# Fitting a helical minibinder to a Caulobacter copper-binding protein

A phenylalanine, set in a loop between a histidine and a methionine, is the most distinctive residue of the site studied here. The target was a copper-binding protein from an unclassified Caulobacter, possibly one domain of it, and the binder was a 76-residue design that faced it with two helices. All structures and binding effects were predicted by computer, and none was measured.

Target sequence: MRAPLPFAALAAFLALSPPAVSAQAQGGEWSSAQTIEIQLSNYKFEPNTITMRRGQPYRLHLVSTGDHSFSSPKFFAAAQIAPQDAAMVTGGKIEVDKGAPRDVLLIPQQVGTYEFHCTHFMHAPMGMSGHITVQ

Starting binder: QNRRIRELIEEIKRIGQVQMMSLFERKKRLQEQPNNSPRNRRLAELLEKQMDAIEKMQDVLERIAEEFDRQDQQQQ

The phenylalanine is the target's Phe121. It shared the site with Asn42, Tyr43, His120 and Met122 in loops, and with the helical His123 and Met126. Each round mutated the best binder so far, called the current lead, and was compared with it.

## Around the target's Asn42, Tyr43 and His123

Round 1 made E48K in the binder's second helix, where Glu48 had packed against the target's Asn42 and hydrogen-bonded to it. Predicted binding was far weaker. The lysine held no steady contact, probably because it cannot accept a hydrogen bond as glutamate can, and the reversed charge may have added to the cost.

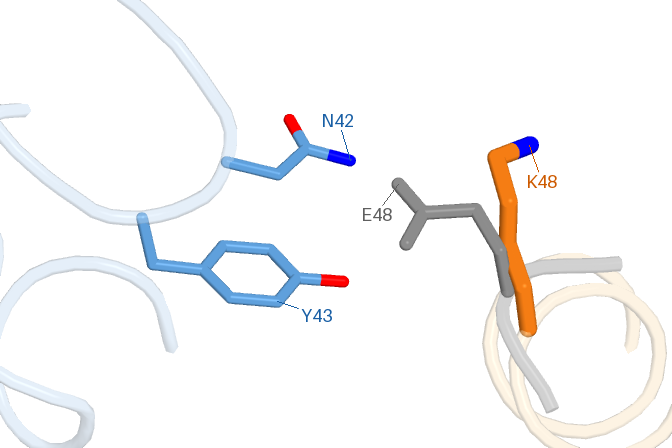
E48K beside the target's Asn42 and Tyr43, with the old side chain gray, the new one orange and target residues blue. Each close-up shows one of several predicted models, with close polar atoms joined by dashes; the text counts only contacts that most of the models share.

In round 2, F24I replaced a ring on the first helix that had rested on the target's Tyr43 and Met126. The variant was predicted to bind much worse. It could not be placed reliably on the target, suggesting that a small branched side chain could not fill the space of a flat ring.

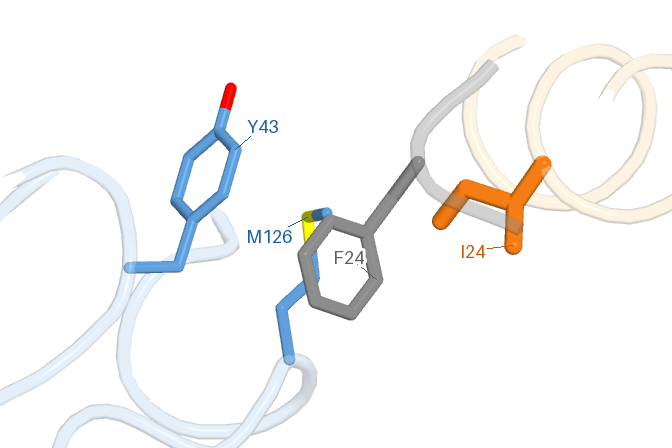
F24I with the target's Tyr43 and Met126.

Round 3 tested E55H on the second helix, at a glutamate that had hydrogen-bonded to the target's His123. This mutation was expected to hurt. The new histidine leaned on Phe121 instead, while the binder's Glu48 gained a bond to Tyr43. Neither apparently made up for leaving His123 without its partner.

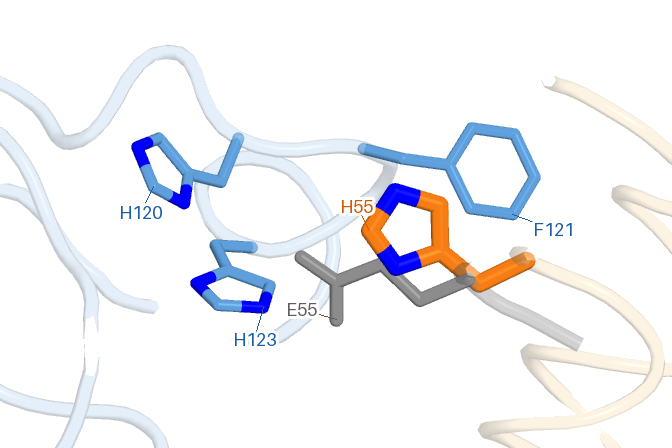
E55H near the target's His120, Phe121 and His123.

Round 4 changed the same partner of His123 with E55R. The result was far inferior by the score. No dependable binding arrangement emerged; a long, positive side chain that only donates hydrogen bonds was probably a poor match beside the target's histidines.

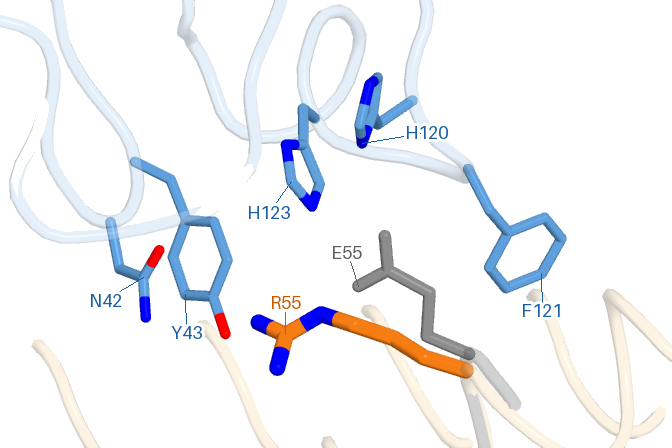
E55R laid onto the earlier design's pose, with the target's Asn42, Tyr43, His120, Phe121 and His123.

With F24L, round 5 returned to the ring that touched the target's Tyr43 and Met126. Predicted binding was again much weaker, and the binder's placement was uncertain. Since leucine and isoleucine are both hydrophobic, the position seemed to need the breadth or aromatic character of phenylalanine as well.

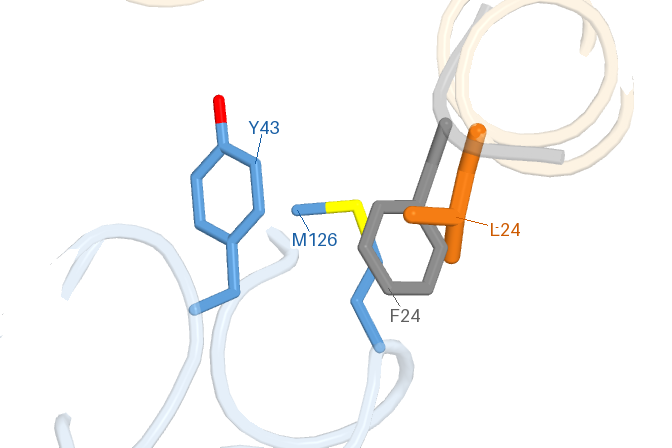
F24L with the target's Tyr43 and Met126.

## Facing the target's Phe121 and Met122

Round 6 introduced Q17A in the first helix, where glutamine had lain against the target's Phe121 and Met122. The variant was predicted to bind better and became the current lead. Alanine touched only Met122, but it favors helices and probably spared the interface the cost of burying a polar amide against nonpolar side chains.

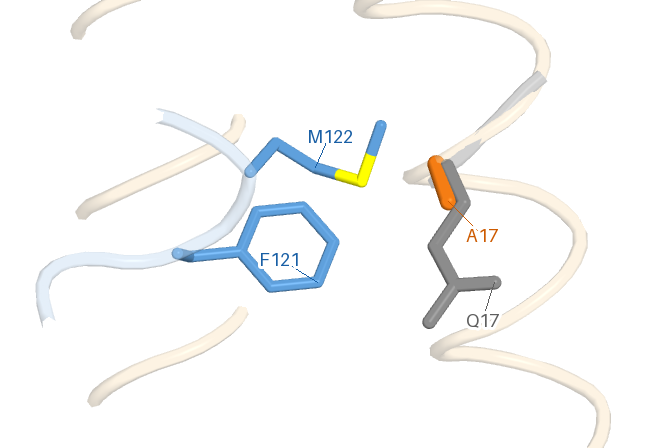
Q17A beside the target's Phe121 and Met122.

Round 7 combined K13L and G16L on the first helix with Q58G on the second. Lys13 and Gly16 had only grazed the target's Phe121, whereas Gln58 had packed against it. Predicted binding was stronger, and all three mutations were carried forward.

The binder shifted, both leucines settled against Phe121, and Gly58 hardly reached it. The binder's Met21 also met Met122, and its Glu55 packed against His120 and hydrogen-bonded to it. A more hydrophobic surround for the Phe121 ring was a plausible cause, although no single mutation could be credited.

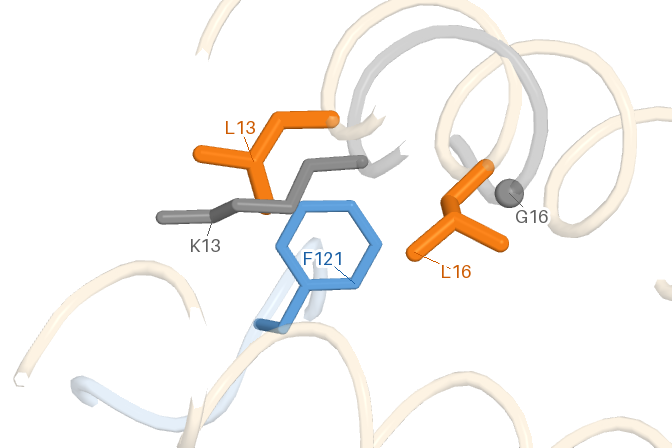
K13L and G16L around the target's Phe121.

Round 8 brought together A17V, F24K and I54V. In the current lead, Ala17 had touched the target's Met122, Phe24 its Tyr43 and Met126, and Ile54 its Phe121. The combination was inferior by the score.

Val17 reached both Phe121 and Met122, but Lys24 kept only Met126 and Val54 scarcely met Phe121. As the binder moved, Glu55 traded His120 for Tyr43, and Met21 left Met122. Losing the ring at position 24 was a likely contributor, given the earlier rounds, though its share was not isolated.

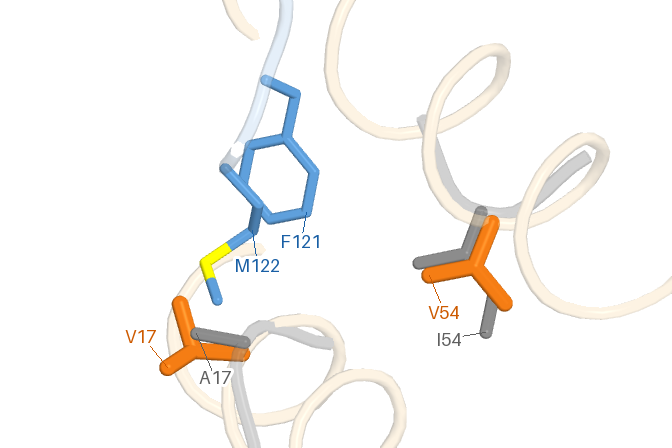
A17V and I54V with the target's Phe121 and Met122.

The mutations in round 9 were L16P, M20A and E62Q. Leu16 had packed on the target's Phe121 and Met20 on Met122 and Met126, while Glu62, on the second helix, had brushed Thr119 and Phe121. Together they were expected to hurt.

Pro16 and Gln62 both contacted Phe121, but Ala20 fell almost out of reach of the two methionines. The binder shifted, bringing Met21 onto the target's Pro125 and Glu55 from His120 to Tyr43. A gap at position 20, a helix strained by proline, or both could have explained the result.

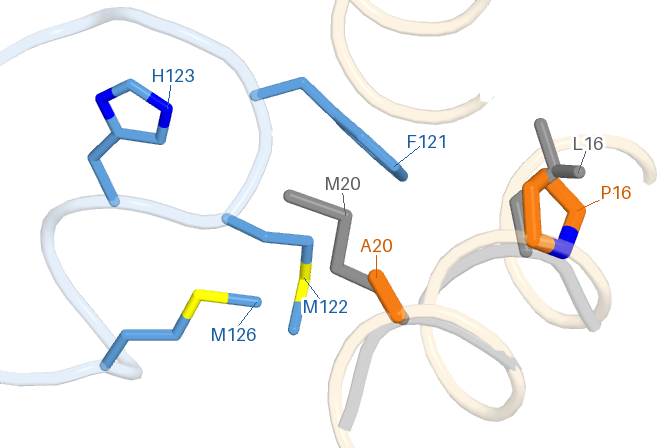
M20A and L16P with the target's Phe121, Met122, His123 and Met126.

## The second helix and its neighbors

Round 10 made P38R at the start of the second helix, where proline had no lasting contact with the target. Predicted binding was essentially unchanged, and the current lead stood. Arginine made no steady contact either, as might be expected so far from the site.

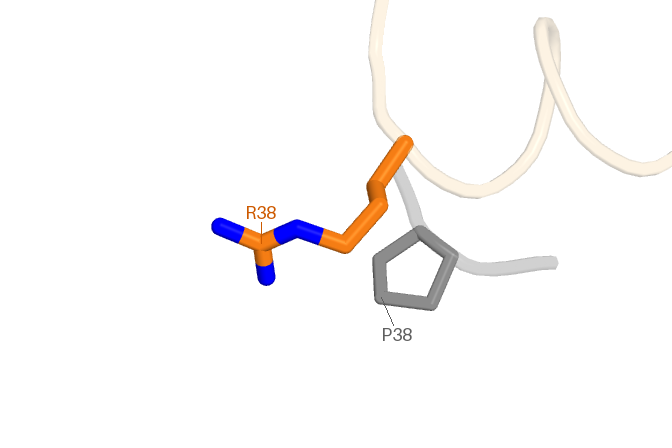
P38R, with no target residue close enough to be drawn.

Round 11 joined L13F, M20Q and E55Q. Leu13 had touched the target's Phe121, Met20 had touched Met122 and Met126, and Glu55 had packed against and hydrogen-bonded to both His120 and His123. This variant was predicted to bind far worse.

Phe13 and Gln20 kept the same partners in a shifted complex, and Met21 reached Pro125. Gln55 retained His123 and gained Phe121, including a backbone hydrogen bond, but both it and the binder's Asp59 lost their bonds to His120. That loss, or a polar amide placed between methionines, may have been responsible; the three mutations could not be separated.

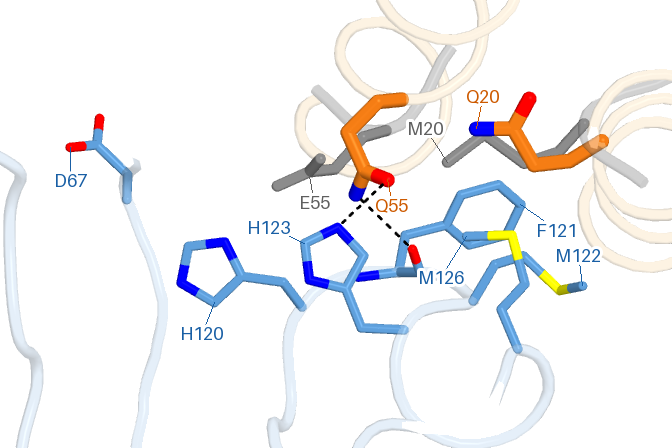
E55Q and M20Q with the target's Asp67, His120, Phe121, Met122, His123 and Met126.

In round 12, E55T alone altered the glutamate that bridged the target's His120 and His123. It proved superior by the score and joined the current lead. Threonine gave up His120 but still packed against His123 and hydrogen-bonded to it, and the binder's Asp52 gained a bond to Asn42. A compact hydroxyl group perhaps served His123 with less crowding than the larger side chains, so a negative charge was apparently unnecessary.

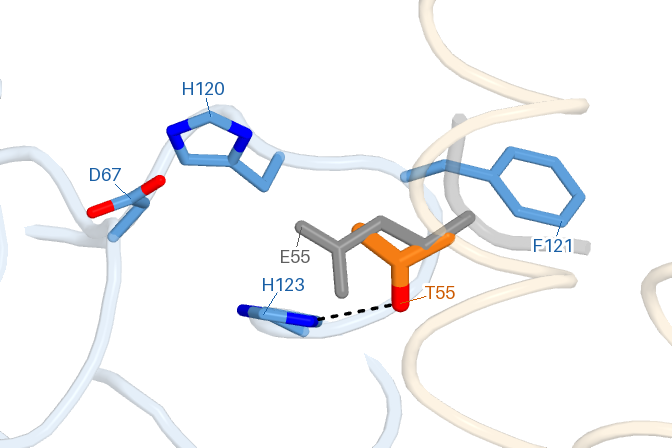
E55T with the target's Asp67, His120, Phe121 and His123.

Round 13 combined E25L, E48Q and Q74A. Of the three original residues, only Glu48 had engaged the target, through its hydrogen bond to Asn42. Predicted binding stayed about level, and the mutations were not kept. Leu25 and Ala74 made no steady contact, Gln48 bonded to Tyr43 instead, and Asp52 lost Asn42. Unlike lysine, glutamine can accept a hydrogen bond, which may be why it was tolerated in this combination.

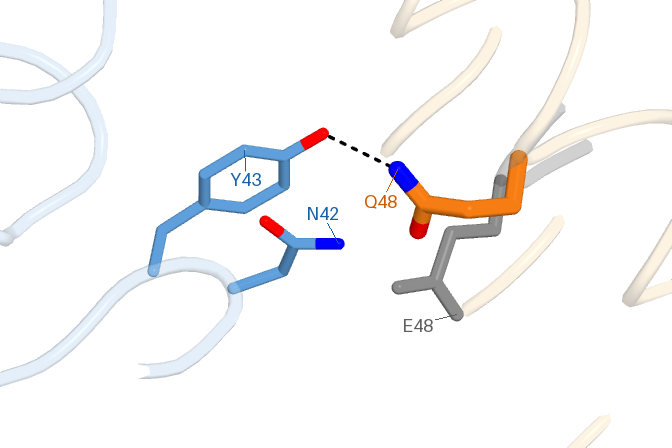
E48Q beside the target's Asn42 and Tyr43.

## The rim of the interface and beyond

Round 14 tried E62M at a glutamate that had only skimmed the target's Phe121. The mutation was expected neither to help nor to hurt, and it was set aside. Methionine did pack on the ring, but the added contact brought no evident benefit, perhaps because it lay at the edge of the site.

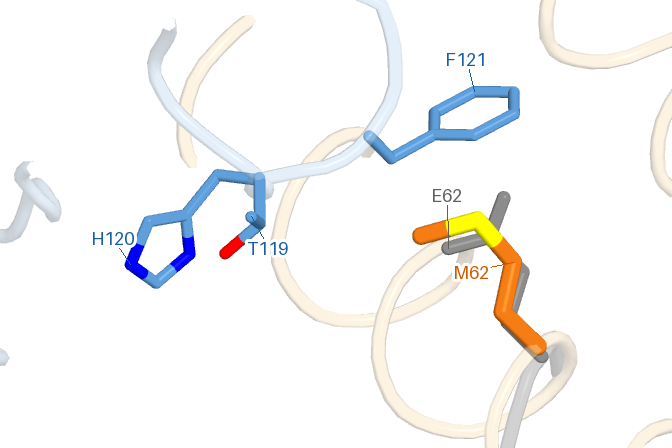
E62M near the target's Thr119, His120 and Phe121.

Round 15 repeated E62M alongside E11R and I54V. Glu11 had made no steady contact, Ile54 had packed on the target's Phe121, and Glu62 had grazed it. By the score, the variant was on a par with the current lead, which was retained. Arg11 stayed clear of the target, while Val54 and Met62 both lay against Phe121. In this setting, the smaller valine seemed enough at position 54.

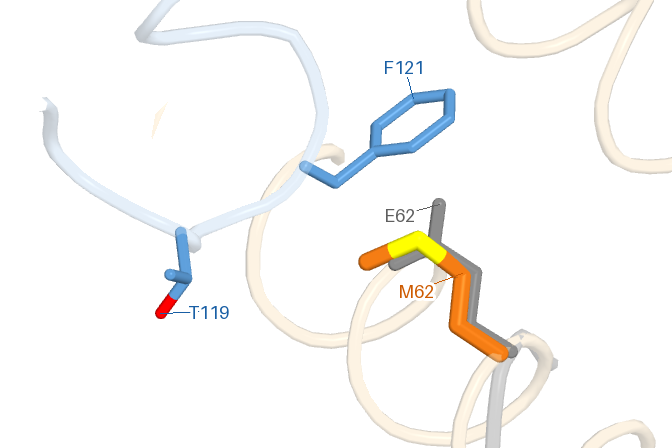
E62M with the target's Thr119 and Phe121.

Round 16 made Q1S in the binder's N-terminal loop, where glutamine had no persistent target contact. The variant was predicted to bind about as well and was not adopted. Serine likewise stayed out of the interface.

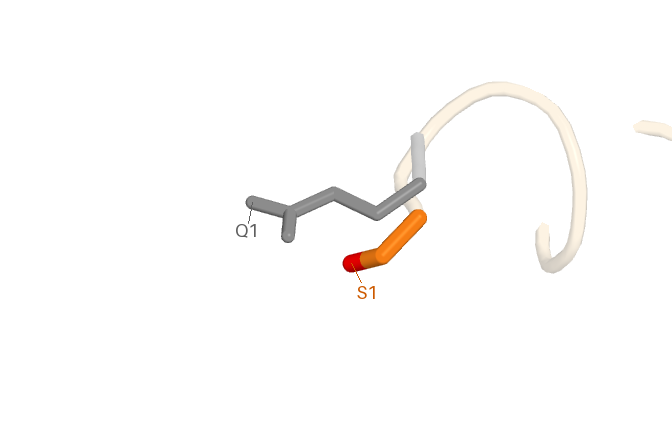
Q1S, with no target residue near enough to be drawn.

## What the predictions favor

The best design came from round 12 and carried K13L, G16L, Q17A, E55T and Q58G. It was predicted to bind far better than the starting binder, with a confidently modelled interface.

Final binder: QNRRIRELIEEILRILAVQMMSLFERKKRLQEQPNNSPRNRRLAELLEKQMDAITKMGDVLERIAEEFDRQDQQQQ

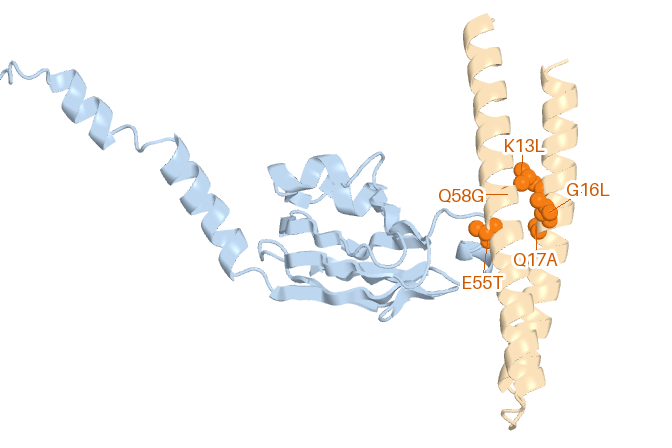
The whole final complex, with the target pale blue, the binder pale orange and the side chains that differ from the start as orange spheres.

The predictions favored hydrophobic cover for the target's Phe121, supplied by the binder's Leu13, Leu16 and Ile54, and a small Ala17 against Met122. The binder's Met20 and Met21 covered Met122 and Met126, its Met51 met Tyr43, and its aromatic Phe24 spanned Tyr43 and Met126.

The polar positions called for hydrogen-bonding partners: Glu48 and Asp52 for the target's Asn42, a compact Thr55 for His123, and Asp59 for His120 and the Phe121 backbone. Changes to avoid were an aliphatic residue at binder position 24, lysine at 48, and histidine or arginine at 55. Proline at 16 and a small or polar residue at 20 were also suspect, although they were tested only in combinations. Extra packing at position 62 and the mutations away from the interface offered no predicted gain.